Q: The target is a Rad60/SUMO-like domain-containing protein from the IRL clade: MSNMASNDDKLASKGKSLVKAEDDGIVYVKISIKGLDGRELFFKVNQDKFLVRAFKKYCEEMELEYHTMQFLLDDGQRIRGEHQTPKMLNVENGAEITAANPQTGGGGPTL

The starting binder is a nanobody: QVQLQESGGGLVQAGGSLRLSCAASGNISIIGRMGWYRQAPGKEREFVAAIFSNDIIFYADSVKGRFTISRDNAKNTVYLQMNSLKPEDTAVYYCASLRRNYWGQGTQVTVSS

Structure prediction before any mutation:
């Protein structure tokens, strides 16, 4: 996924989008992954595939160690990337997932 | 229109405390992901603290134990309590609504030694 740039624009604020199968019969969801440092990448992901591939790609591009990172929904729920798909999490087009390193953060219950 | 408005910055001696406030106006709710960032002259903006709607909180290592993020949903306001301030904390502090990518204008915090 290229760094599509429009990371600050209306993508996150649109929030809701109708999801349709494309010509290959696969339903894709467009998401963003954004670090707490503000670095953001956009992904077009198969709604039936585990999110781990996108998470690892984000870490690779951002020079982060995948296993040091948490990926969170808007409400702070942690995503288990090896076990959860966009469909399972009811993730829609325009969803933004937060990448956070618990070693640099984590007030509340985790610290 | 919609605004995030920071207040509470100022000049303080090392070891002192400040409390920043971020009031959301218009139809903006602070229930979503909110954060504080800072930028010192000549440096890139850096993360300070974030709070999610389920009250999960993250801090930068440099402020953990000294800063506390909180919010008051009734006042539609997010706070940053800054204790044990150091000269390295000198910066313009920005409040942000992270999902909607809204930013305040910033408030200056200057910590003198």
């Amino acid at each position: 996924m290229s760094n599509m740039a429009s990371n600050d624009d209306k993508l996150a604020s649109k929030g809701k989008s109708l999801v349709k199968a494309e010509d290959d019969g696969i339903v894709y969801v467009k998401i963003s992954i954004k670090g707490l440092d503000g670095r953001e990448l956009f992904f077009k992901v198969n709604q039936d595939k585990f999110l781990v591939r996108a998470f690892k790609k984000y870490c690779e591009e951002m020079e982060l160690e995948y296993h040091t990172m948490q990926f969170l929904l808007d409400d702070g729920q942690r995503i288990r990337g090896e076990h959860q798909t966009p469909k399972m999490l009811n993730v829609e087009n325009g969803a933004e997932i937060t990448a956070a390193n618990p070693q640099t953060g984590g007030g509340g219950p985790t610290l | 229109q919609v605004q995030l408005q920071e207040s509470g910055g100022g000049l303080v001696q090392a070891g002192g405390s400040l409390r920043l406030s971020c009031a959301a106006s218009g139809n903006i709710s602070i229930i979503g992901r909110m954060g504080w960032y800072r930028q010192a002259p000549g440096k890139e903006r850096e993360f300070v603290a974030a709070i999610f709607s389920n009250d999960i909180i993250f801090y930068a290592d440099s402020v953990k134990g000294r800063f506390t993020i909180s919010r008051d949903n009734a006042k539609n306001t997010v706070y940053l309590q800054m204790n044990s301030l150091k000269p390295e904390d000198t910066a313009v502090y920005y409040c942000a609504s992270l999902r909607r990518n809204y930013w305040g204008q910033g408030t200056q915090v200057t910590v003198s030694s």

Where do they meet?

A: Every structure and binding effect here is inferred by computation, not measured. Numbering runs sequentially along each chain, not by an antibody scheme. The target offers hydrophobic L36, L72 and A100, a loop carrying D74, D75 and G76, and a strand bearing E96 and T98. The binder meets them with all three CDR loops and framework residues including Y37 and F47. Each design is compared with its parent, the best so far.

Q: In CDR2, N54 hydrogen-bonds to the backbone of target D75 and rests against G76. With N54D, would the complex be more or less stable?

A: Less stable, by prediction, so N54 stays. No reliable pose emerges, but the acidic target loop may repel another negative charge.

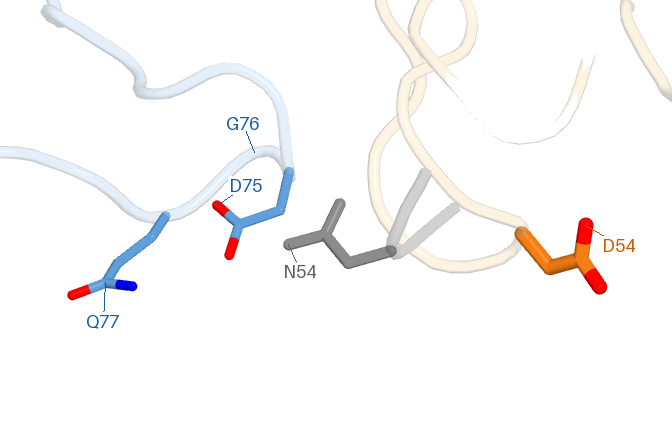
N54D on the parent's pose near target D75, G76 and Q77, with the old side chain gray, the new orange and the target blue. Dashes in these pictures mark polar contacts in a single prediction; only those that persist from model to model count as bonds in the text.

Q: Binder F52 covers target L72, D75, G76 and T98, S53 grazes the acidic loop, and R99 in CDR3 salt-bridges target D74. Do F52H, S53M and R99N together improve affinity?

A: No, predicted affinity drops sharply, and the parent stands. The binder's placement is uncertain, though losing both a hydrophobic ring and a charge pair could explain the drop.

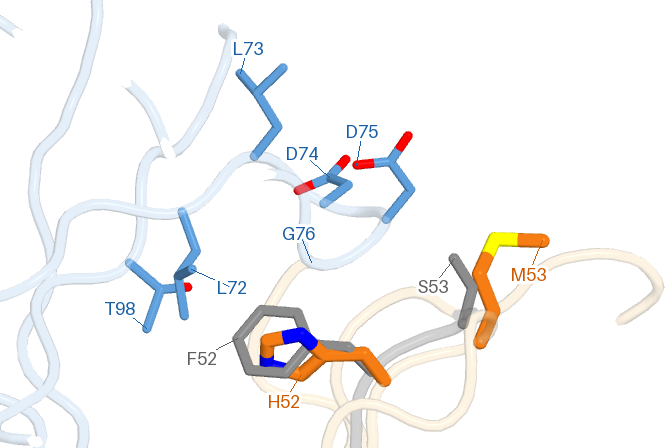
F52H and S53M on the parent's pose, with target L72 through G76 and T98.

Q: Binder Y59 shares a backbone hydrogen bond with target G105 and lies against G107. Y59W: keep or toss?

A: Toss; modelled binding worsens. There is no dependable structure, but tryptophan may be too bulky beside the target's glycine-rich tail.

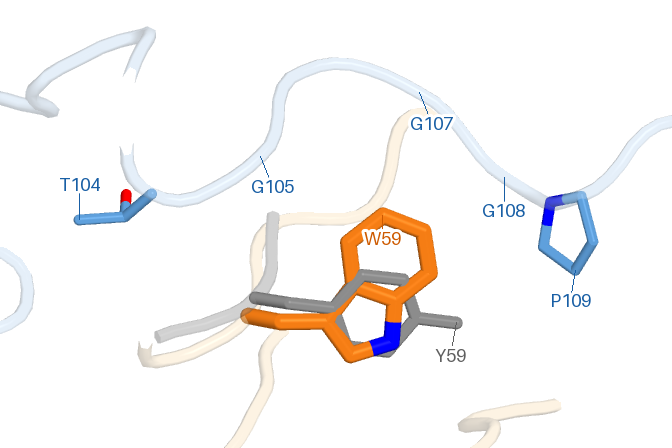
Y59W beside target T104, G105 and G107.

Q: D55 in CDR2 has no lasting target contact. Which way does D55G shift affinity?

A: Upward, the predictions say, and it carries forward. G55 makes no steady contact either, but binder F52 now reaches target D74. Glycine may ease the CDR2 turn, or help by removing a negative charge near an acidic surface.

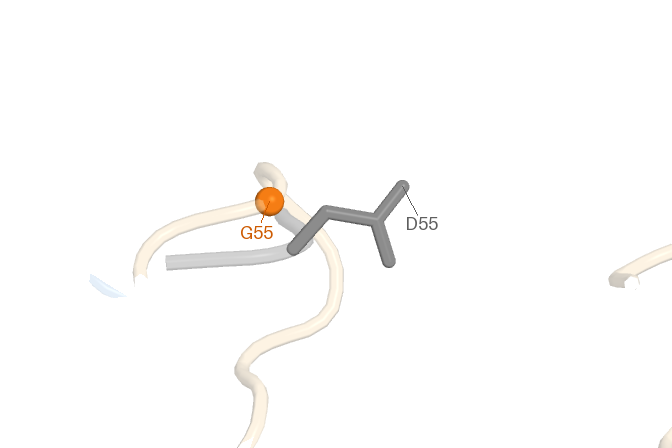
D55G, with no target residue close enough to draw.

Q: Binder N54 now hydrogen-bonds to the backbones of target D75 and G76. Does N54P tend to improve or spoil binding?

A: It is predicted to spoil it badly, so it is dropped. No clear pose results. Proline lacks both a backbone NH and an amide side chain, so it probably cannot keep those bonds.

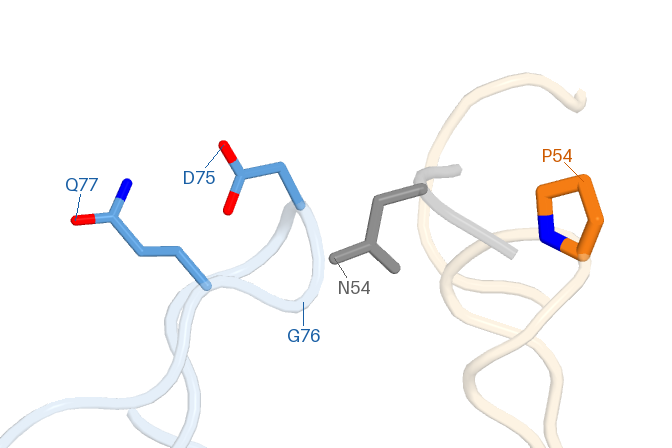
N54P on the parent's pose, near target D75, G76 and Q77.

Q: Binder F52 sits on target L72, T98 and the acidic loop, S53 brushes target D75, and R99 pairs with target D74. Rate F52I, S53N and R99Y together: helps, hurts or neutral?

A: Hurts greatly, as computed, and the parent stays. The arrangement is unresolved and no single change can be blamed, though the flat ring at 52 and the charge at 99 again vanish together.

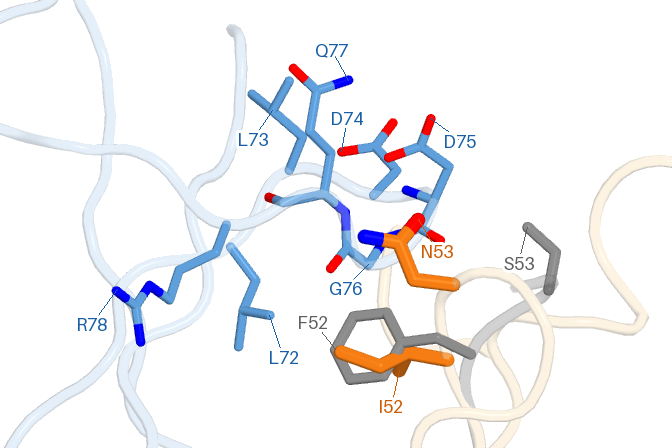
F52I and S53N on the parent's pose, with target L72 through R78.

Q: Binder I56 skims target G76, while F58 lies across target L36, L72, A100 and G105. Would I56N with F58G make the complex more or less stable?

A: Far less stable in the prediction, so neither is kept. No pose is trustworthy, but removing the ring plausibly leaves the target's hydrophobic patch uncovered.

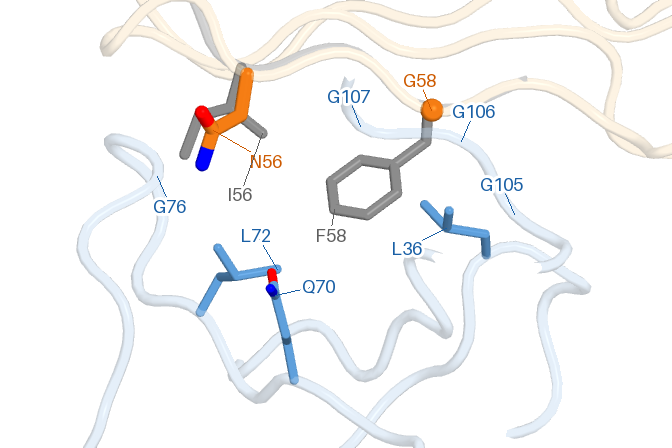
F58G and I56N on the parent's pose, near target L36, L72, G76 and G105.

Q: Neither S29 in CDR1 nor R100 in CDR3 touches the target steadily. Does S29R with R100G improve affinity?

A: Yes, predicted affinity improves, making this the parent. R29 has no steady contact, but the G100 backbone hydrogen-bonds to target E96. Glycine may let CDR3 settle closer, although the two effects are not separated.

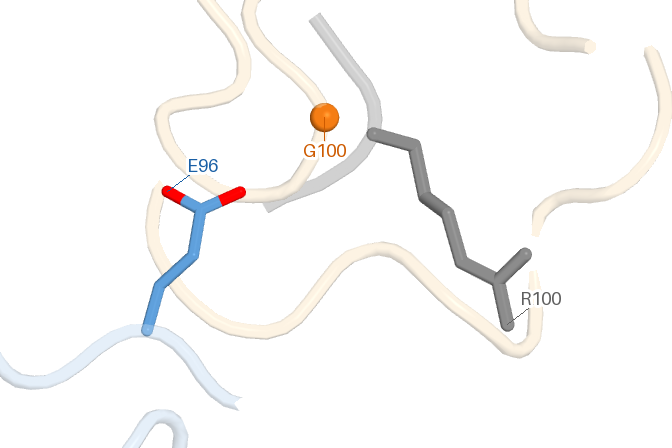
R100G beside target E96.

Q: Binder I56 lightly touches target L72 and G76. Keep or toss I56V?

A: Keep; computed binding improves. Valine, one carbon smaller, touches the same residues just as lightly, so the contacts don't explain the gain.

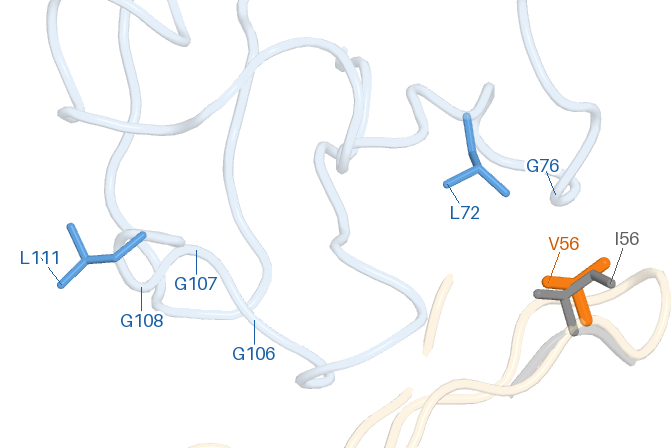
I56V near target L72, G76 and G106 through G108.

Q: In CDR1, I31 has no steady contact, G32 grazes target D74, and R33 leans on target L36 and T98, hydrogen-bonding to the latter. Which way do I31F, G32L and R33K shift affinity?

A: Upward, as modelled, and all three join the parent. F31 finds no steady partner, while L32 presses on target D74. K33 salt-bridges target D74 and hydrogen-bonds to T98 and the E96 backbone. Binder R99 gains a salt bridge and G100 a backbone bond to target E96, though F52 and R99 lose their packing against target D74. Lysine may fit better between the two acids, but the credit belongs to the set.

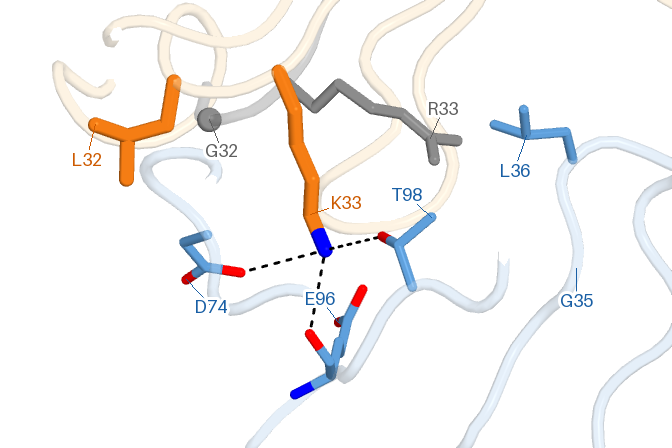
R33K and G32L with target L36, D74, E96 and T98.

Q: Binder R99 now bridges target D74 and E96. Does R99S improve or spoil binding?

A: It is expected to spoil it, so R99 stays. Serine only brushes target E96, and binder K33 loses its bond to that residue's backbone. This single change suggests the acidic pair favors a long, positive partner.

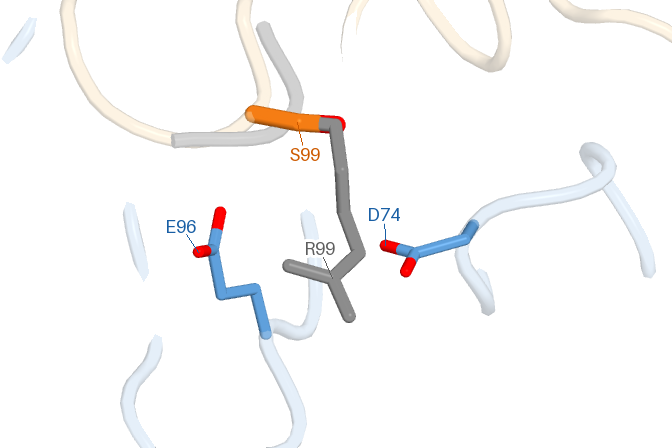
R99S beside target D74 and E96.

Q: Binder F58 covers target L36, L72, A100, N101 and P102. Does F58Y help or hurt, or is it neutral?

A: Neutral, by prediction, and F58 remains. Tyrosine keeps that packing and adds a hydrogen bond to target Q70, which perhaps only repays the cost of taking its hydroxyl out of water.

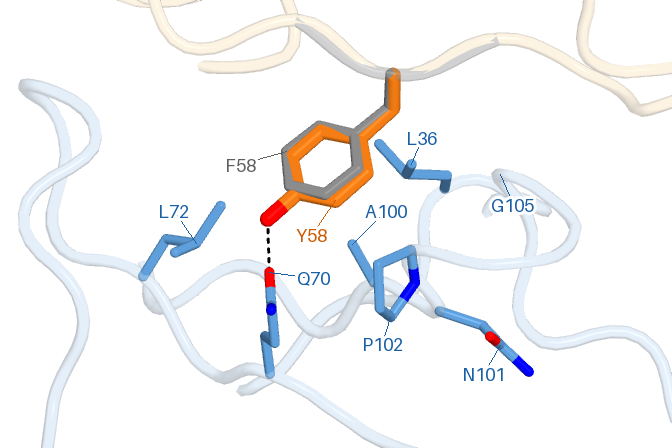
F58Y, with the parent laid onto the new pose, near target L36, Q70, L72 and A100.

Q: Binder L32 rests on target D74, and S53 skims target D75. With L32G and S53N, is the complex more or less stable?

A: Less stable, as computed, so the parent holds. N53 still skims target D75, but G32 hardly reaches target D74. Lost leucine packing is the likelier cause, though it isn't isolated.

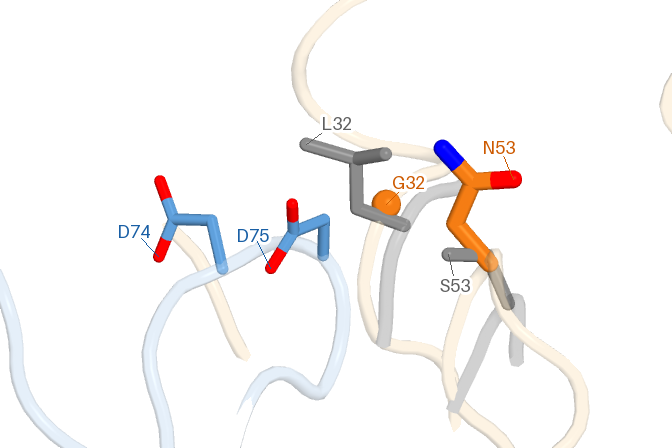
L32G and S53N beside target D74 and D75.

Q: Binder S53 has that faint contact with target D75, and Y59 lies against target G107. Does S53M with Y59H improve affinity?

A: No, predicted affinity is about steady, and neither is adopted. M53 grazes target D75, and H59 grazes target T104 and G105. Both positions seem to allow some variety, hinting that S53M is not the main problem when combined with F52H and R99N.

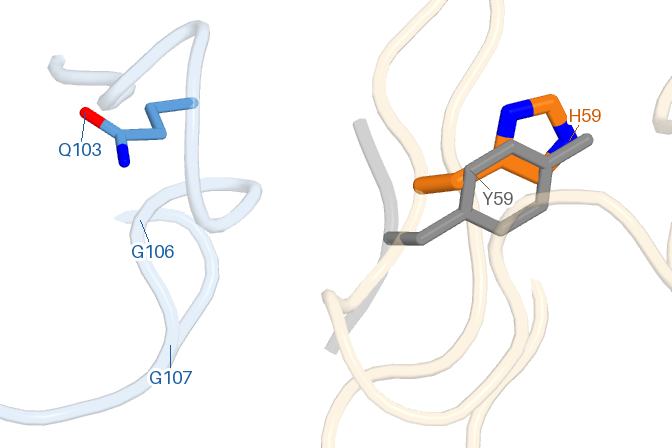
Y59H near target Q103, G106 and G107.

Q: Binder N54 bonds to the backbones of target D75 and G76, and I57 just reaches target G106. N54E with I57L: keep or toss?

A: Toss; modelled binding is much worse. E54 touches target D75 without those hydrogen bonds, and L57 has no steady contact. New packing by binder F52 on target D74 and binder V56 on target G76 doesn't compensate. As with N54D, an acid probably suits this loop poorly.

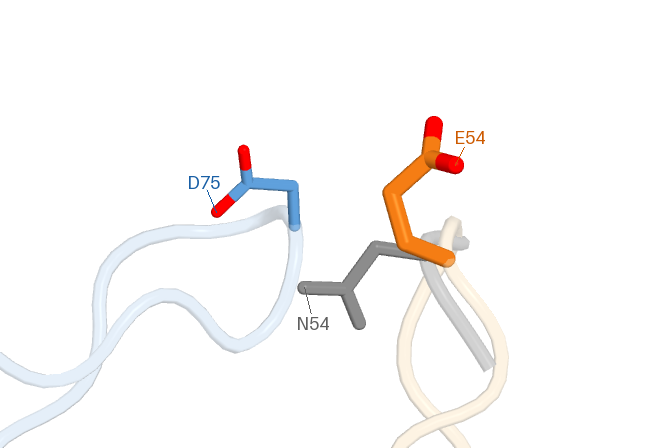
N54E beside target D75, with the parent laid onto the new pose.

Q: Binder L32 meets target D74, F52 covers target L72, D75, G76 and T98, and Y59 meets target G107. Which way do L32I, F52Y and Y59A move affinity?

A: Steeply downward in the prediction, so all are discarded. I32 keeps its contact, Y52 adds packing on target D74 and a hydrogen bond to T98, and A59 only brushes target T104. Binder K33 and R99 lose bonds to target E96, and binder N54 loses its backbone-to-backbone bond with target D75. The added hydroxyl may nudge the interface out of register, but any of the three could contribute.

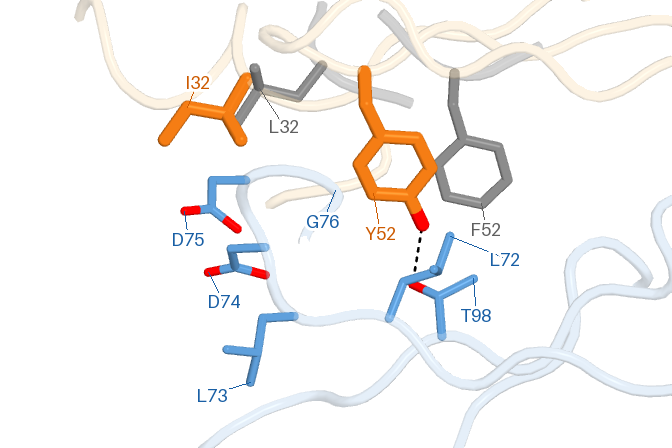
F52Y and L32I with target L72 through G76 and T98.

Q: The backbone of binder G100 hydrogen-bonds to target K34 and E96. Does G100S improve or spoil binding?

A: It is predicted to do neither, so G100 stays. Serine bonds to target E96 through both backbone and side chain but loses target K34, apparently an even trade.

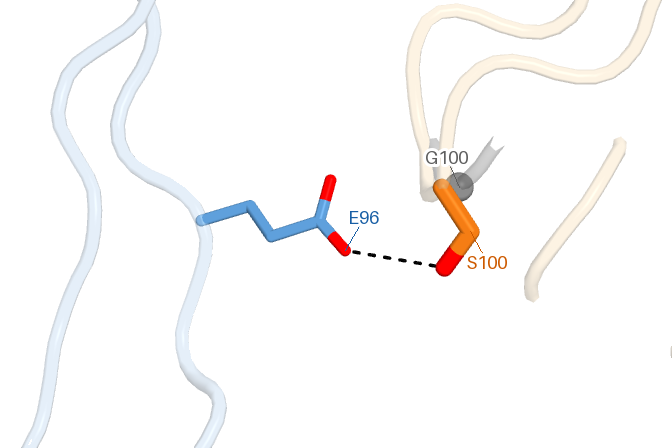
G100S beside target E96.

Q: Which design is best overall?

A: The one carrying S29R, I31F, G32L, R33K, D55G, I56V and R100G. It has a confidently modelled interface and is predicted to be far better than the start: QVQLQESGGGLVQAGGSLRLSCAASGNIRIFLKMGWYRQAPGKEREFVAAIFSNGVIFYADSVKGRFTISRDNAKNTVYLQMNSLKPEDTAVYYCASLRGNYWGQGTQVTVSS

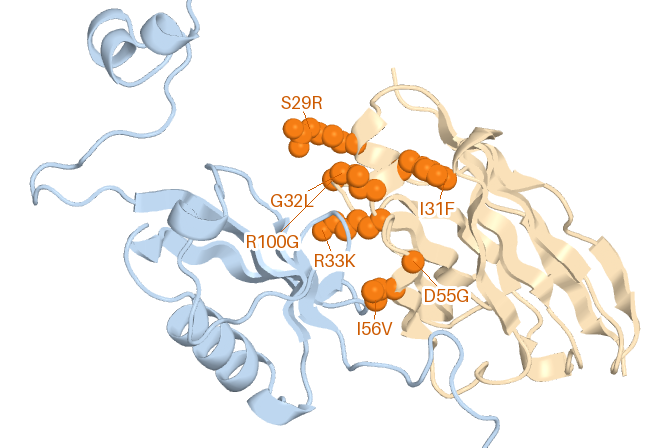
The final complex, with the target pale blue, the binder pale orange and side chains that differ from the start as orange spheres.

Q: What does this target want from a binder?

A: The predictions favor aromatic rings over the target's hydrophobic patch: phenylalanine at binder position 52, and phenylalanine or tyrosine at 58. They favor asparagine at 54 to bond with the backbone of target D75 and G76. Around target D74 and E96, they favor the binder's positive K33 and R99, with leucine at 32 and a small residue at 100. Glycine at 55 and valine at 56 are also preferred, for less obvious reasons.

They argue against an acid or proline at 54, tryptophan at 59, losing the charge at 99, and combinations that replace F52 or strip the ring from 58. An extra hydrogen bond alone does not guarantee better predicted binding.